Side-chain recognition between a nanobody and an MmcQ/YjbR family protein

The target is a DNA-binding protein of the MmcQ/YjbR family, or possibly one domain of it. The site is largely helical, running from a glutamate-rich stretch to a more hydrophobic one near the C-terminus. All structures and binding effects described here are computed, and none is measured.

Target sequence: MADWYDVARIAAALPETDEQTPRTWRVRKKRIAWERPLRKADLAALGADAPTGDILGVRVSDEGVKLALVADDPAVYFTTPHFDGYPIVLIRLAAIEPDELEELVTEAWLTQAPATLVEKFLADVQ

Starting nanobody: QVQLQESGGGLVQAGGSLRLSCAASGTEYTPFVMGWYRQAPGKERELVAGITRRGSTNYADSVKSRFTISRDNAKNTVYLQMNSLKPEDTAVYYCAARMRPSEPELYWGQGTQVTVSS

Backbone model:
Amino acid sequence: MADWYDVARIAAALPETDEQTPRTWRVRKKRIAWERPLRKADLAALGADAPTGDILGVRVSDEGVKLALVADDPAVYFTTPHFDGYPIVLIRLAAIEPDELEELVTEAWLTQAPATLVEKFLADVQ
Amino acid sequence: QVQLQESGGGLVQAGGSLRLSCAASGTEYTPFVMGWYRQAPGKERELVAGITRRGSTNYADSVKSRFTISRDNAKNTVYLQMNSLKPEDTAVYYCAARMRPSEPELYWGQGTQVTVSS
């Protein structure tokens, strides 16, 4: 059970990651995680199955990872036709455990951060 | 206490290939990130490649397209396939693991020598 405080706390621990726009986190200028409410087209596509509550969009390494997450835990992970072909998964924030959220947001950071920053993060113990 | 054991190092001619393996033991958990670092004589240890539990990879620019990192989570083992080896790749290669995203400490193996002769 996670909330927006958990997202902010996790992101704040990542190097050069900021929240210049509310509930949108970027490493340097690359978006890694953001609040993504469902839009009209999403609601139409999902119909009665459309999730309610807070929704977090998160970058993943590729569409294969996205589809695996959705298949493994559809109570937490989902997507819409808007995101077909994009390496982005949608998360029902209230359904994800904080430890799993930390892993996902940290992985998003690893995919978007410059190589030199990633090298320091993986090598440096602080 | 997590222990990392590298294998697969050795002597190879330039243009050749080697595959390194590193197995993690002493833990019930699949490491969040596993990776390879290398240190040549007189140089600082540098990241070669890293791979997350879910398969996201990162490579040093000097090894992109030539090296491929992979992992088998069931065996807690990471592999480094090194192709088109150059004398500049000569180094001690160290396996490393980070157990959780929030715990920055890396666990290190003892290293395996890779020597690329011309």

Residues are numbered sequentially along each chain, without an antibody numbering scheme. Each candidate is built from the working design, the best so far, and compared with it.

The first candidate combines R53K and R98D. The binder's Arg53, in CDR2, forms a salt bridge with target Glu103, while Arg98, in CDR3, lies against target Phe121 and hydrogen-bonds to its backbone. The pair ranks worse. No reliable pose emerges, so contacts offer no explanation, although aspartate may be unwelcome near so acidic a surface.

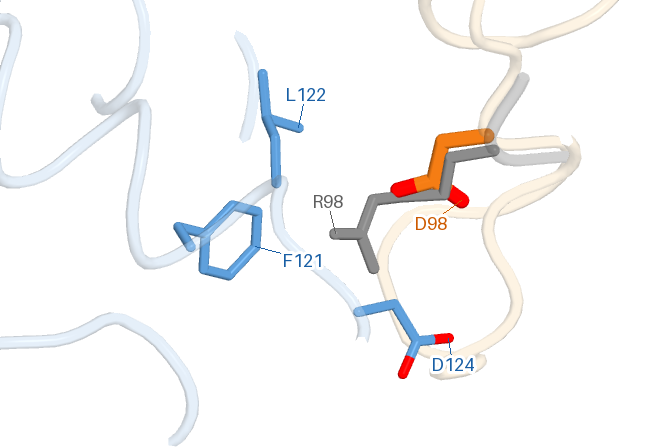
R98D with target Phe121, Leu122 and Asp124; close-ups show the old side chain in gray, the new one in orange and target residues in blue. Only one of the repeated predictions is pictured each time, with dashes for its possible hydrogen bonds; the text goes by what most predictions agree on, which may be fewer bonds.

S56R and P101H replace a CDR2 serine that hydrogen-bonds to target Ser61 and a CDR3 proline resting on target Glu102, Glu103 and Thr106. Predicted affinity falls sharply. The binding geometry is uncertain, and either larger side chain could be responsible.

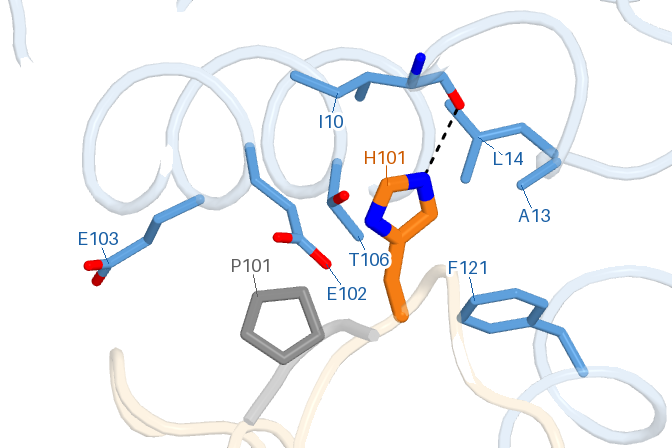
P101H with nearby target residues, including Glu102, Glu103 and Thr106.

L106Y alters a CDR3 leucine that touches target Leu122 and Ala123. This candidate ranks far better and becomes the working design. Tyrosine keeps both contacts, reaches target Asp124 and Val125, and hydrogen-bonds to the backbone of Phe121 and Asp124. A broad ring with a polar tip probably suits a chain end that offers both nonpolar surface and accessible backbone.

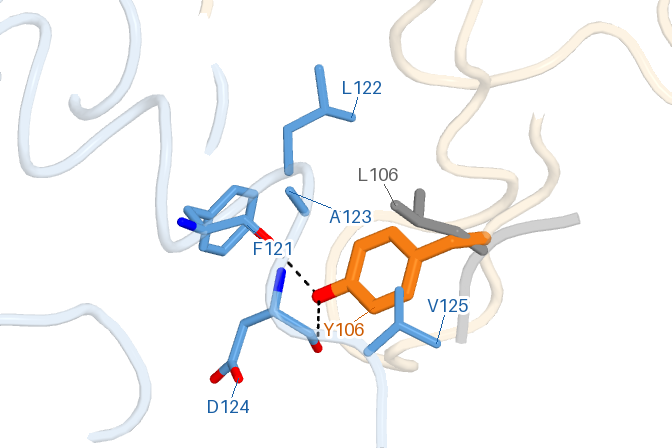
L106Y with target residues Phe121 to Val125.

R53K and S56V come together in CDR2, where Arg53 pairs with target Glu103 and Ser56 now hydrogen-bonds to target Ser61 and Glu107. Predicted affinity rises steeply, and both substitutions are carried forward. Lysine retains the salt bridge and lies along Glu103, while valine settles against target Glu107, Leu110 and Thr111. Covering this partly nonpolar patch may outweigh the lost hydrogen bonds, though the two effects cannot be separated.

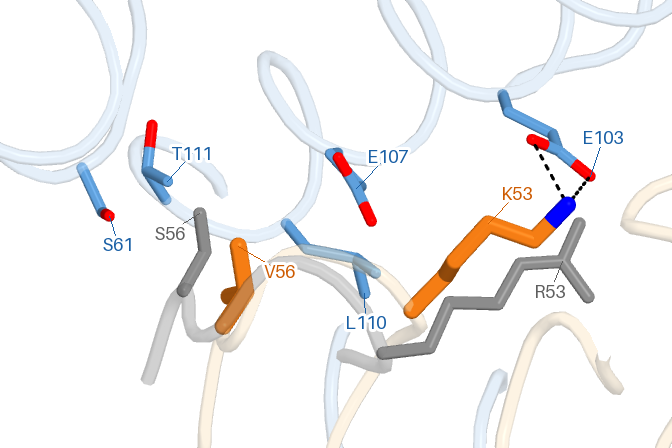
S56V and R53K with target Ser61, Glu103, Glu107, Leu110 and Thr111.

R98L and P101Q replace the arginine bonded to the backbone of target Phe121 and the proline against target Glu102, Glu103 and Thr106. The candidate ranks worse. Leucine finds no lasting partner, and glutamine touches only Glu102 and Thr106. Losing either the hydrogen bond or proline's rigidity could account for the decline.

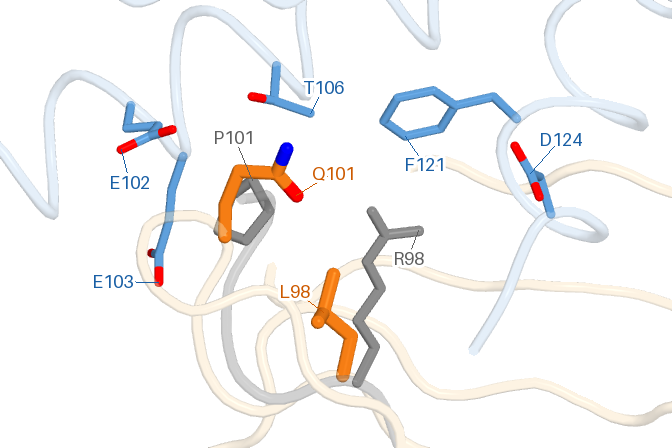
P101Q and R98L with target Glu102, Glu103, Thr106, Phe121 and Asp124.

K53Y exchanges the lysine paired with target Glu103 for an aromatic residue. A large fall in predicted affinity follows. Tyrosine only grazes target Glu103 and Glu107, which suggests that the position needs the positive charge that lysine and arginine share.

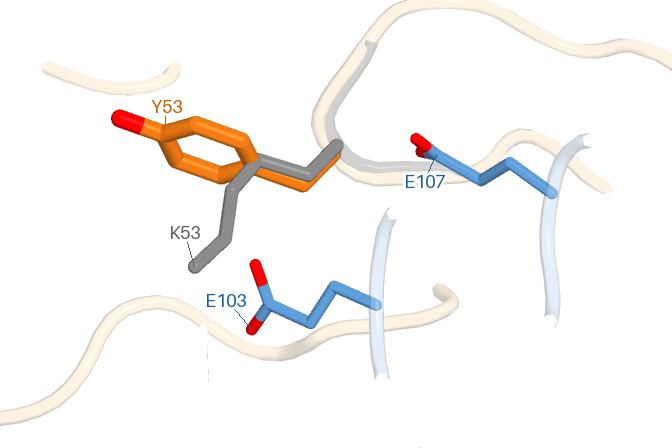
K53Y with target Glu103 and Glu107.

R54Y makes a similar exchange next door, where the binder's Arg54 forms salt bridges with target Glu100, Glu103 and Glu107 and touches Leu104. The ranking is essentially unchanged, and the working design keeps arginine. Tyrosine lies against target Leu69, Glu103, Leu104 and Glu107 and hydrogen-bonds to Glu103, apparently making up for the lost charge.

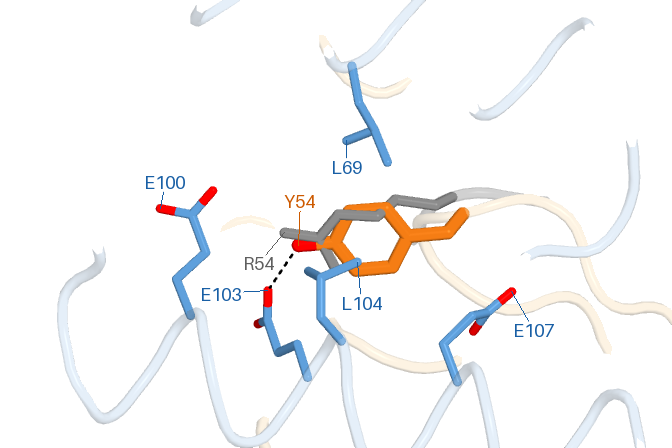
R54Y with target Leu69, Glu100, Glu103, Leu104 and Glu107.

T52A and P101K affect a CDR2 threonine hydrogen-bonded to target Glu107 and the proline against target Glu102, Glu103 and Thr106. Together they rank far worse. Alanine still touches Glu107 but has no hydroxyl to offer, and lysine makes no persistent contact despite the nearby acids. Both losses may contribute.

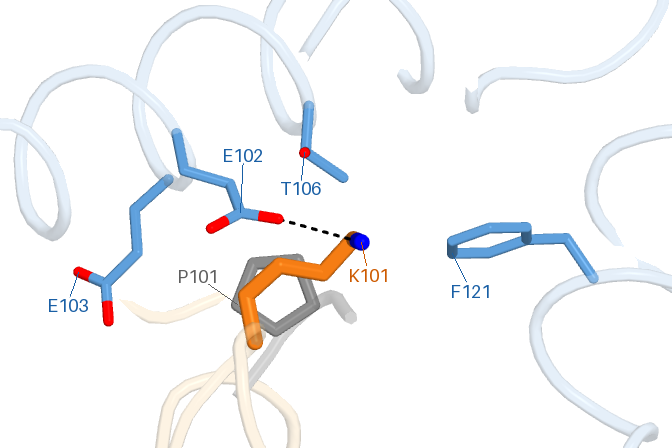
P101K with target Glu102, Glu103, Thr106 and Phe121.

V56S and E105Q replace the valine covering target Glu107, Leu110 and Thr111 and a CDR3 glutamate that brushes target Gln126. Predicted affinity drops heavily. Serine returns to target Ser61, leaving the patch, and glutamine holds no contact. Since the binder's Glu105 was peripheral, losing valine is the likelier cause, though it is not tested alone.

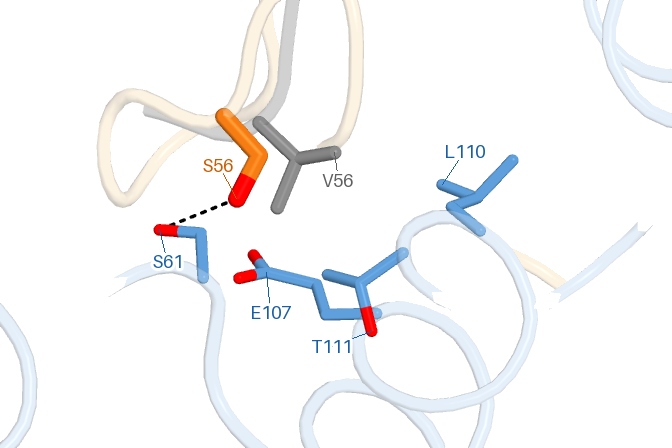
V56S with target Ser61, Glu107, Leu110 and Thr111.

T52I changes only the threonine bonded to target Glu107. It ranks worse. Isoleucine touches target Glu107 and Leu110, but the hydrogen bond disappears, and the binder's Arg54 loses its salt bridge to target Glu100. Extra nonpolar contact seems a poor substitute for the hydroxyl.

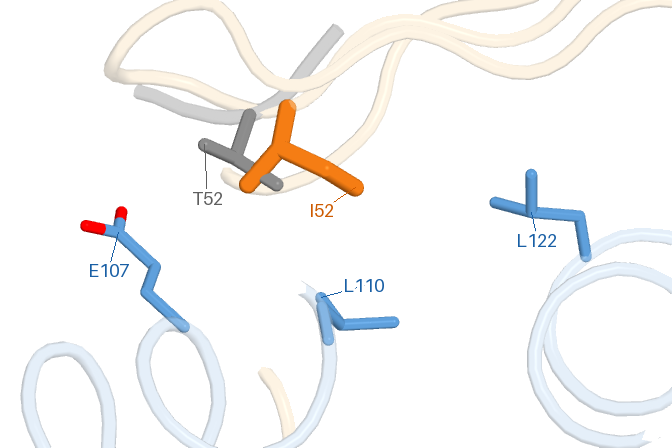
T52I with target Glu107, Leu110 and Leu122.

F32N replaces a CDR1 ring that spans target Glu103, Thr106, Glu107 and Phe121. Predicted affinity falls a long way. Asparagine merely skims Glu103 and Thr106, and the nanobody shifts on the target, suggesting that the ring helps seat it against the helix.

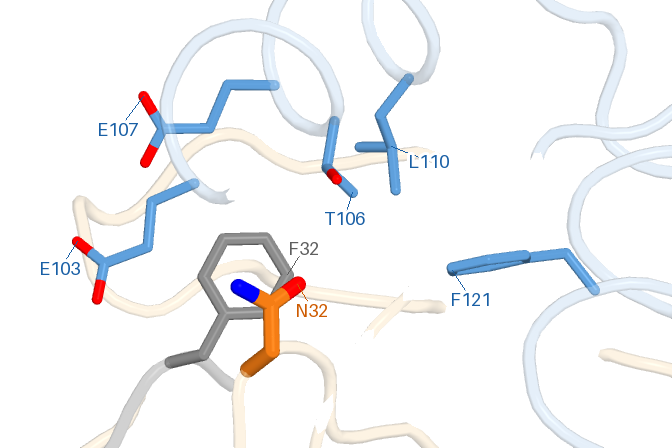
F32N with target Glu103, Thr106, Glu107, Leu110 and Phe121.

Another candidate pairs F32N with E105D, removing the same ring and shortening the glutamate near target Gln126. It too ranks far worse. The pose again moves, and aspartate has no stable partner. F32N alone suffices for such a loss, so little can be learned about E105D.

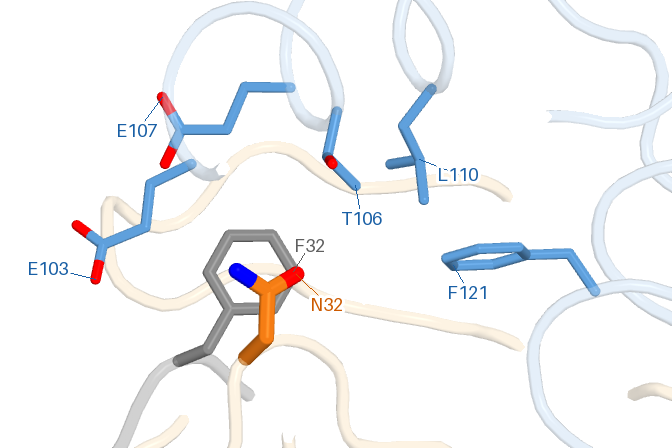
F32N, in the candidate with E105D, beside target Glu103, Thr106, Glu107, Leu110 and Phe121.

F32Y and Y106N add a hydroxyl to that CDR1 ring and replace the CDR3 tyrosine, which in the working design hydrogen-bonds to the backbone of target Leu122. The result ranks far worse. The binder's Tyr32 bonds to the backbone of target Glu103 and Glu107 but leaves Phe121, while its Asn106 bonds to target Leu122 and Asp124. With hydrogen bonds still plentiful, lost aromatic bulk at 106 or a poorly accommodated hydroxyl at 32 may be responsible.

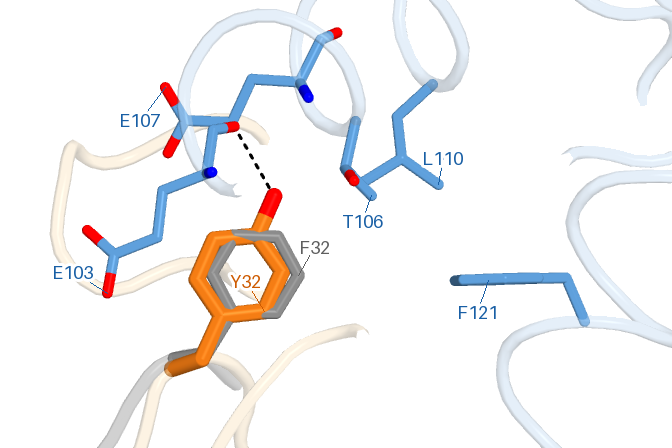
F32Y with target Glu103, Thr106, Glu107, Leu110 and Phe121.

R98F and P104R alter the arginine bonded to target Phe121 and a CDR3 proline at the edge of target Val125. Predicted affinity falls. Phenylalanine makes no lasting contact, and the new arginine only brushes target Phe121, Asp124 and Gln126. Neither appears to make up for the lost backbone hydrogen bond.

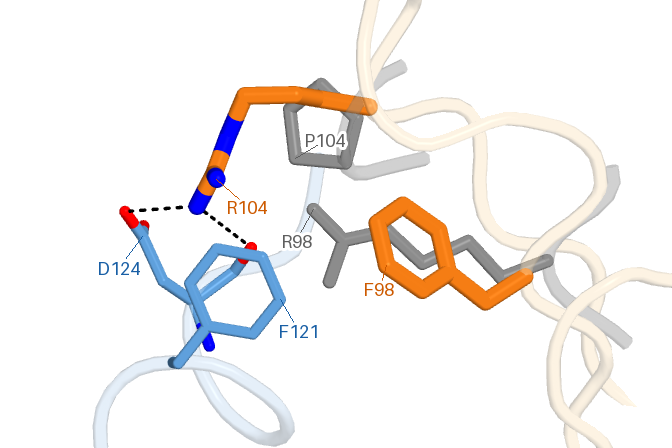
P104R and R98F with target Phe121 and Asp124.

V33Y and N58Y change a CDR1 valine touching target Leu122 and a CDR2 asparagine touching target Val118 and Leu122. This candidate ranks better and becomes the working design. Both tyrosines keep those partners, and Tyr58 also reaches target Glu119. The rings plausibly cover the hydrophobic helix face more fully, although their separate shares are unknown.

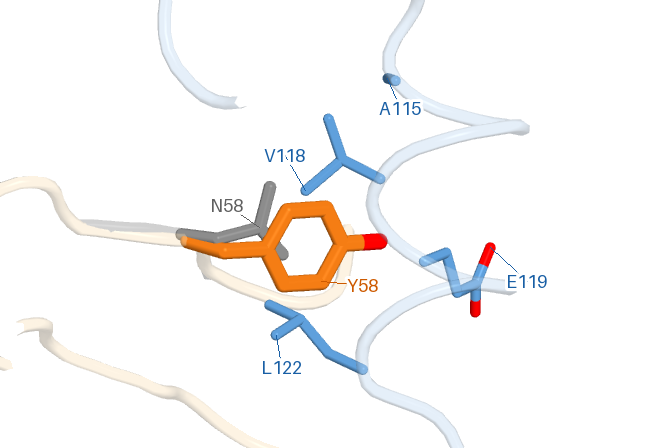
N58Y with target Ala115, Val118, Glu119 and Leu122.

Y33R and R54Y replace the tyrosine on target Leu122 and the arginine among target Glu100, Glu103 and Glu107. Predicted affinity declines steeply. Arg33 still touches Leu122, and Tyr54 again trades salt bridges for ring contacts. Because R54Y was neutral in an earlier background, suspicion falls on the charge placed beside the target's leucine.

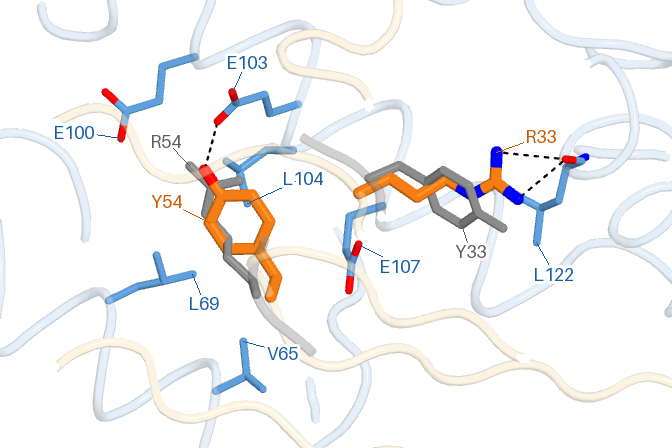
R54Y and Y33R with target residues including Leu69, Glu100, Glu103, Glu107 and Leu122.

R98H and P101H put histidines in place of the arginine bonded to target Phe121 and the proline against target Glu102, Glu103 and Thr106. The pair ranks worse. His98 has no consistent partner, and His101 touches target Asp99 instead, so CDR3 probably sits less well on the site.

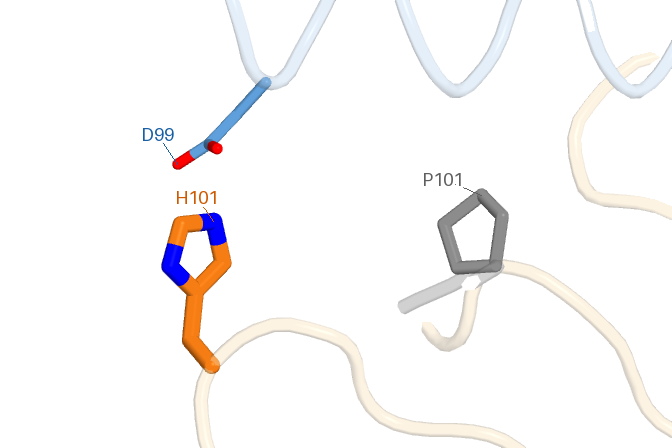
P101H with target Asp99, the old binder being overlaid on the new pose.

The best design overall carries V33Y, R53K, S56V, N58Y and L106Y. It ranks far better than the starting nanobody, and its interface is predicted with confidence.

Final nanobody: QVQLQESGGGLVQAGGSLRLSCAASGTEYTPFYMGWYRQAPGKERELVAGITKRGVTYYADSVKSRFTISRDNAKNTVYLQMNSLKPEDTAVYYCAARMRPSEPEYYWGQGTQVTVSS

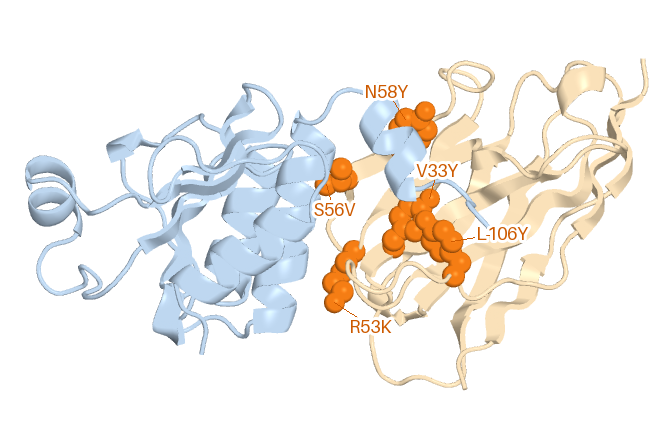
The whole final complex, with the target in pale blue, the binder in pale orange and side chains that differ from the start as orange spheres.

Along the target's acidic helix, the predictions favor a binder with phenylalanine at 32, a hydroxyl-bearing threonine at 52 and a positive charge at 53, while 54 accepts arginine or tyrosine. Toward the target's C-terminus they favor tyrosine at 106, supported by the binder's framework residues Tyr37, Arg45, Leu47 and Trp108. Paired substitutions point, less decisively, to valine at 56 against target Leu110, tyrosines at 33 and 58 around target Leu122, and keeping the binder's Arg98 and Pro101.

The predictions disfavor a small polar residue at 32, a nonpolar one at 52, tyrosine at 53 and probably arginine at 33. Although the target is acidic, every candidate that introduces a positive charge at a new position ranks worse. Charge appears useful where it meets a particular carboxylate, while the neighboring hydrophobic surfaces seem to call for close-fitting rings and nonpolar side chains.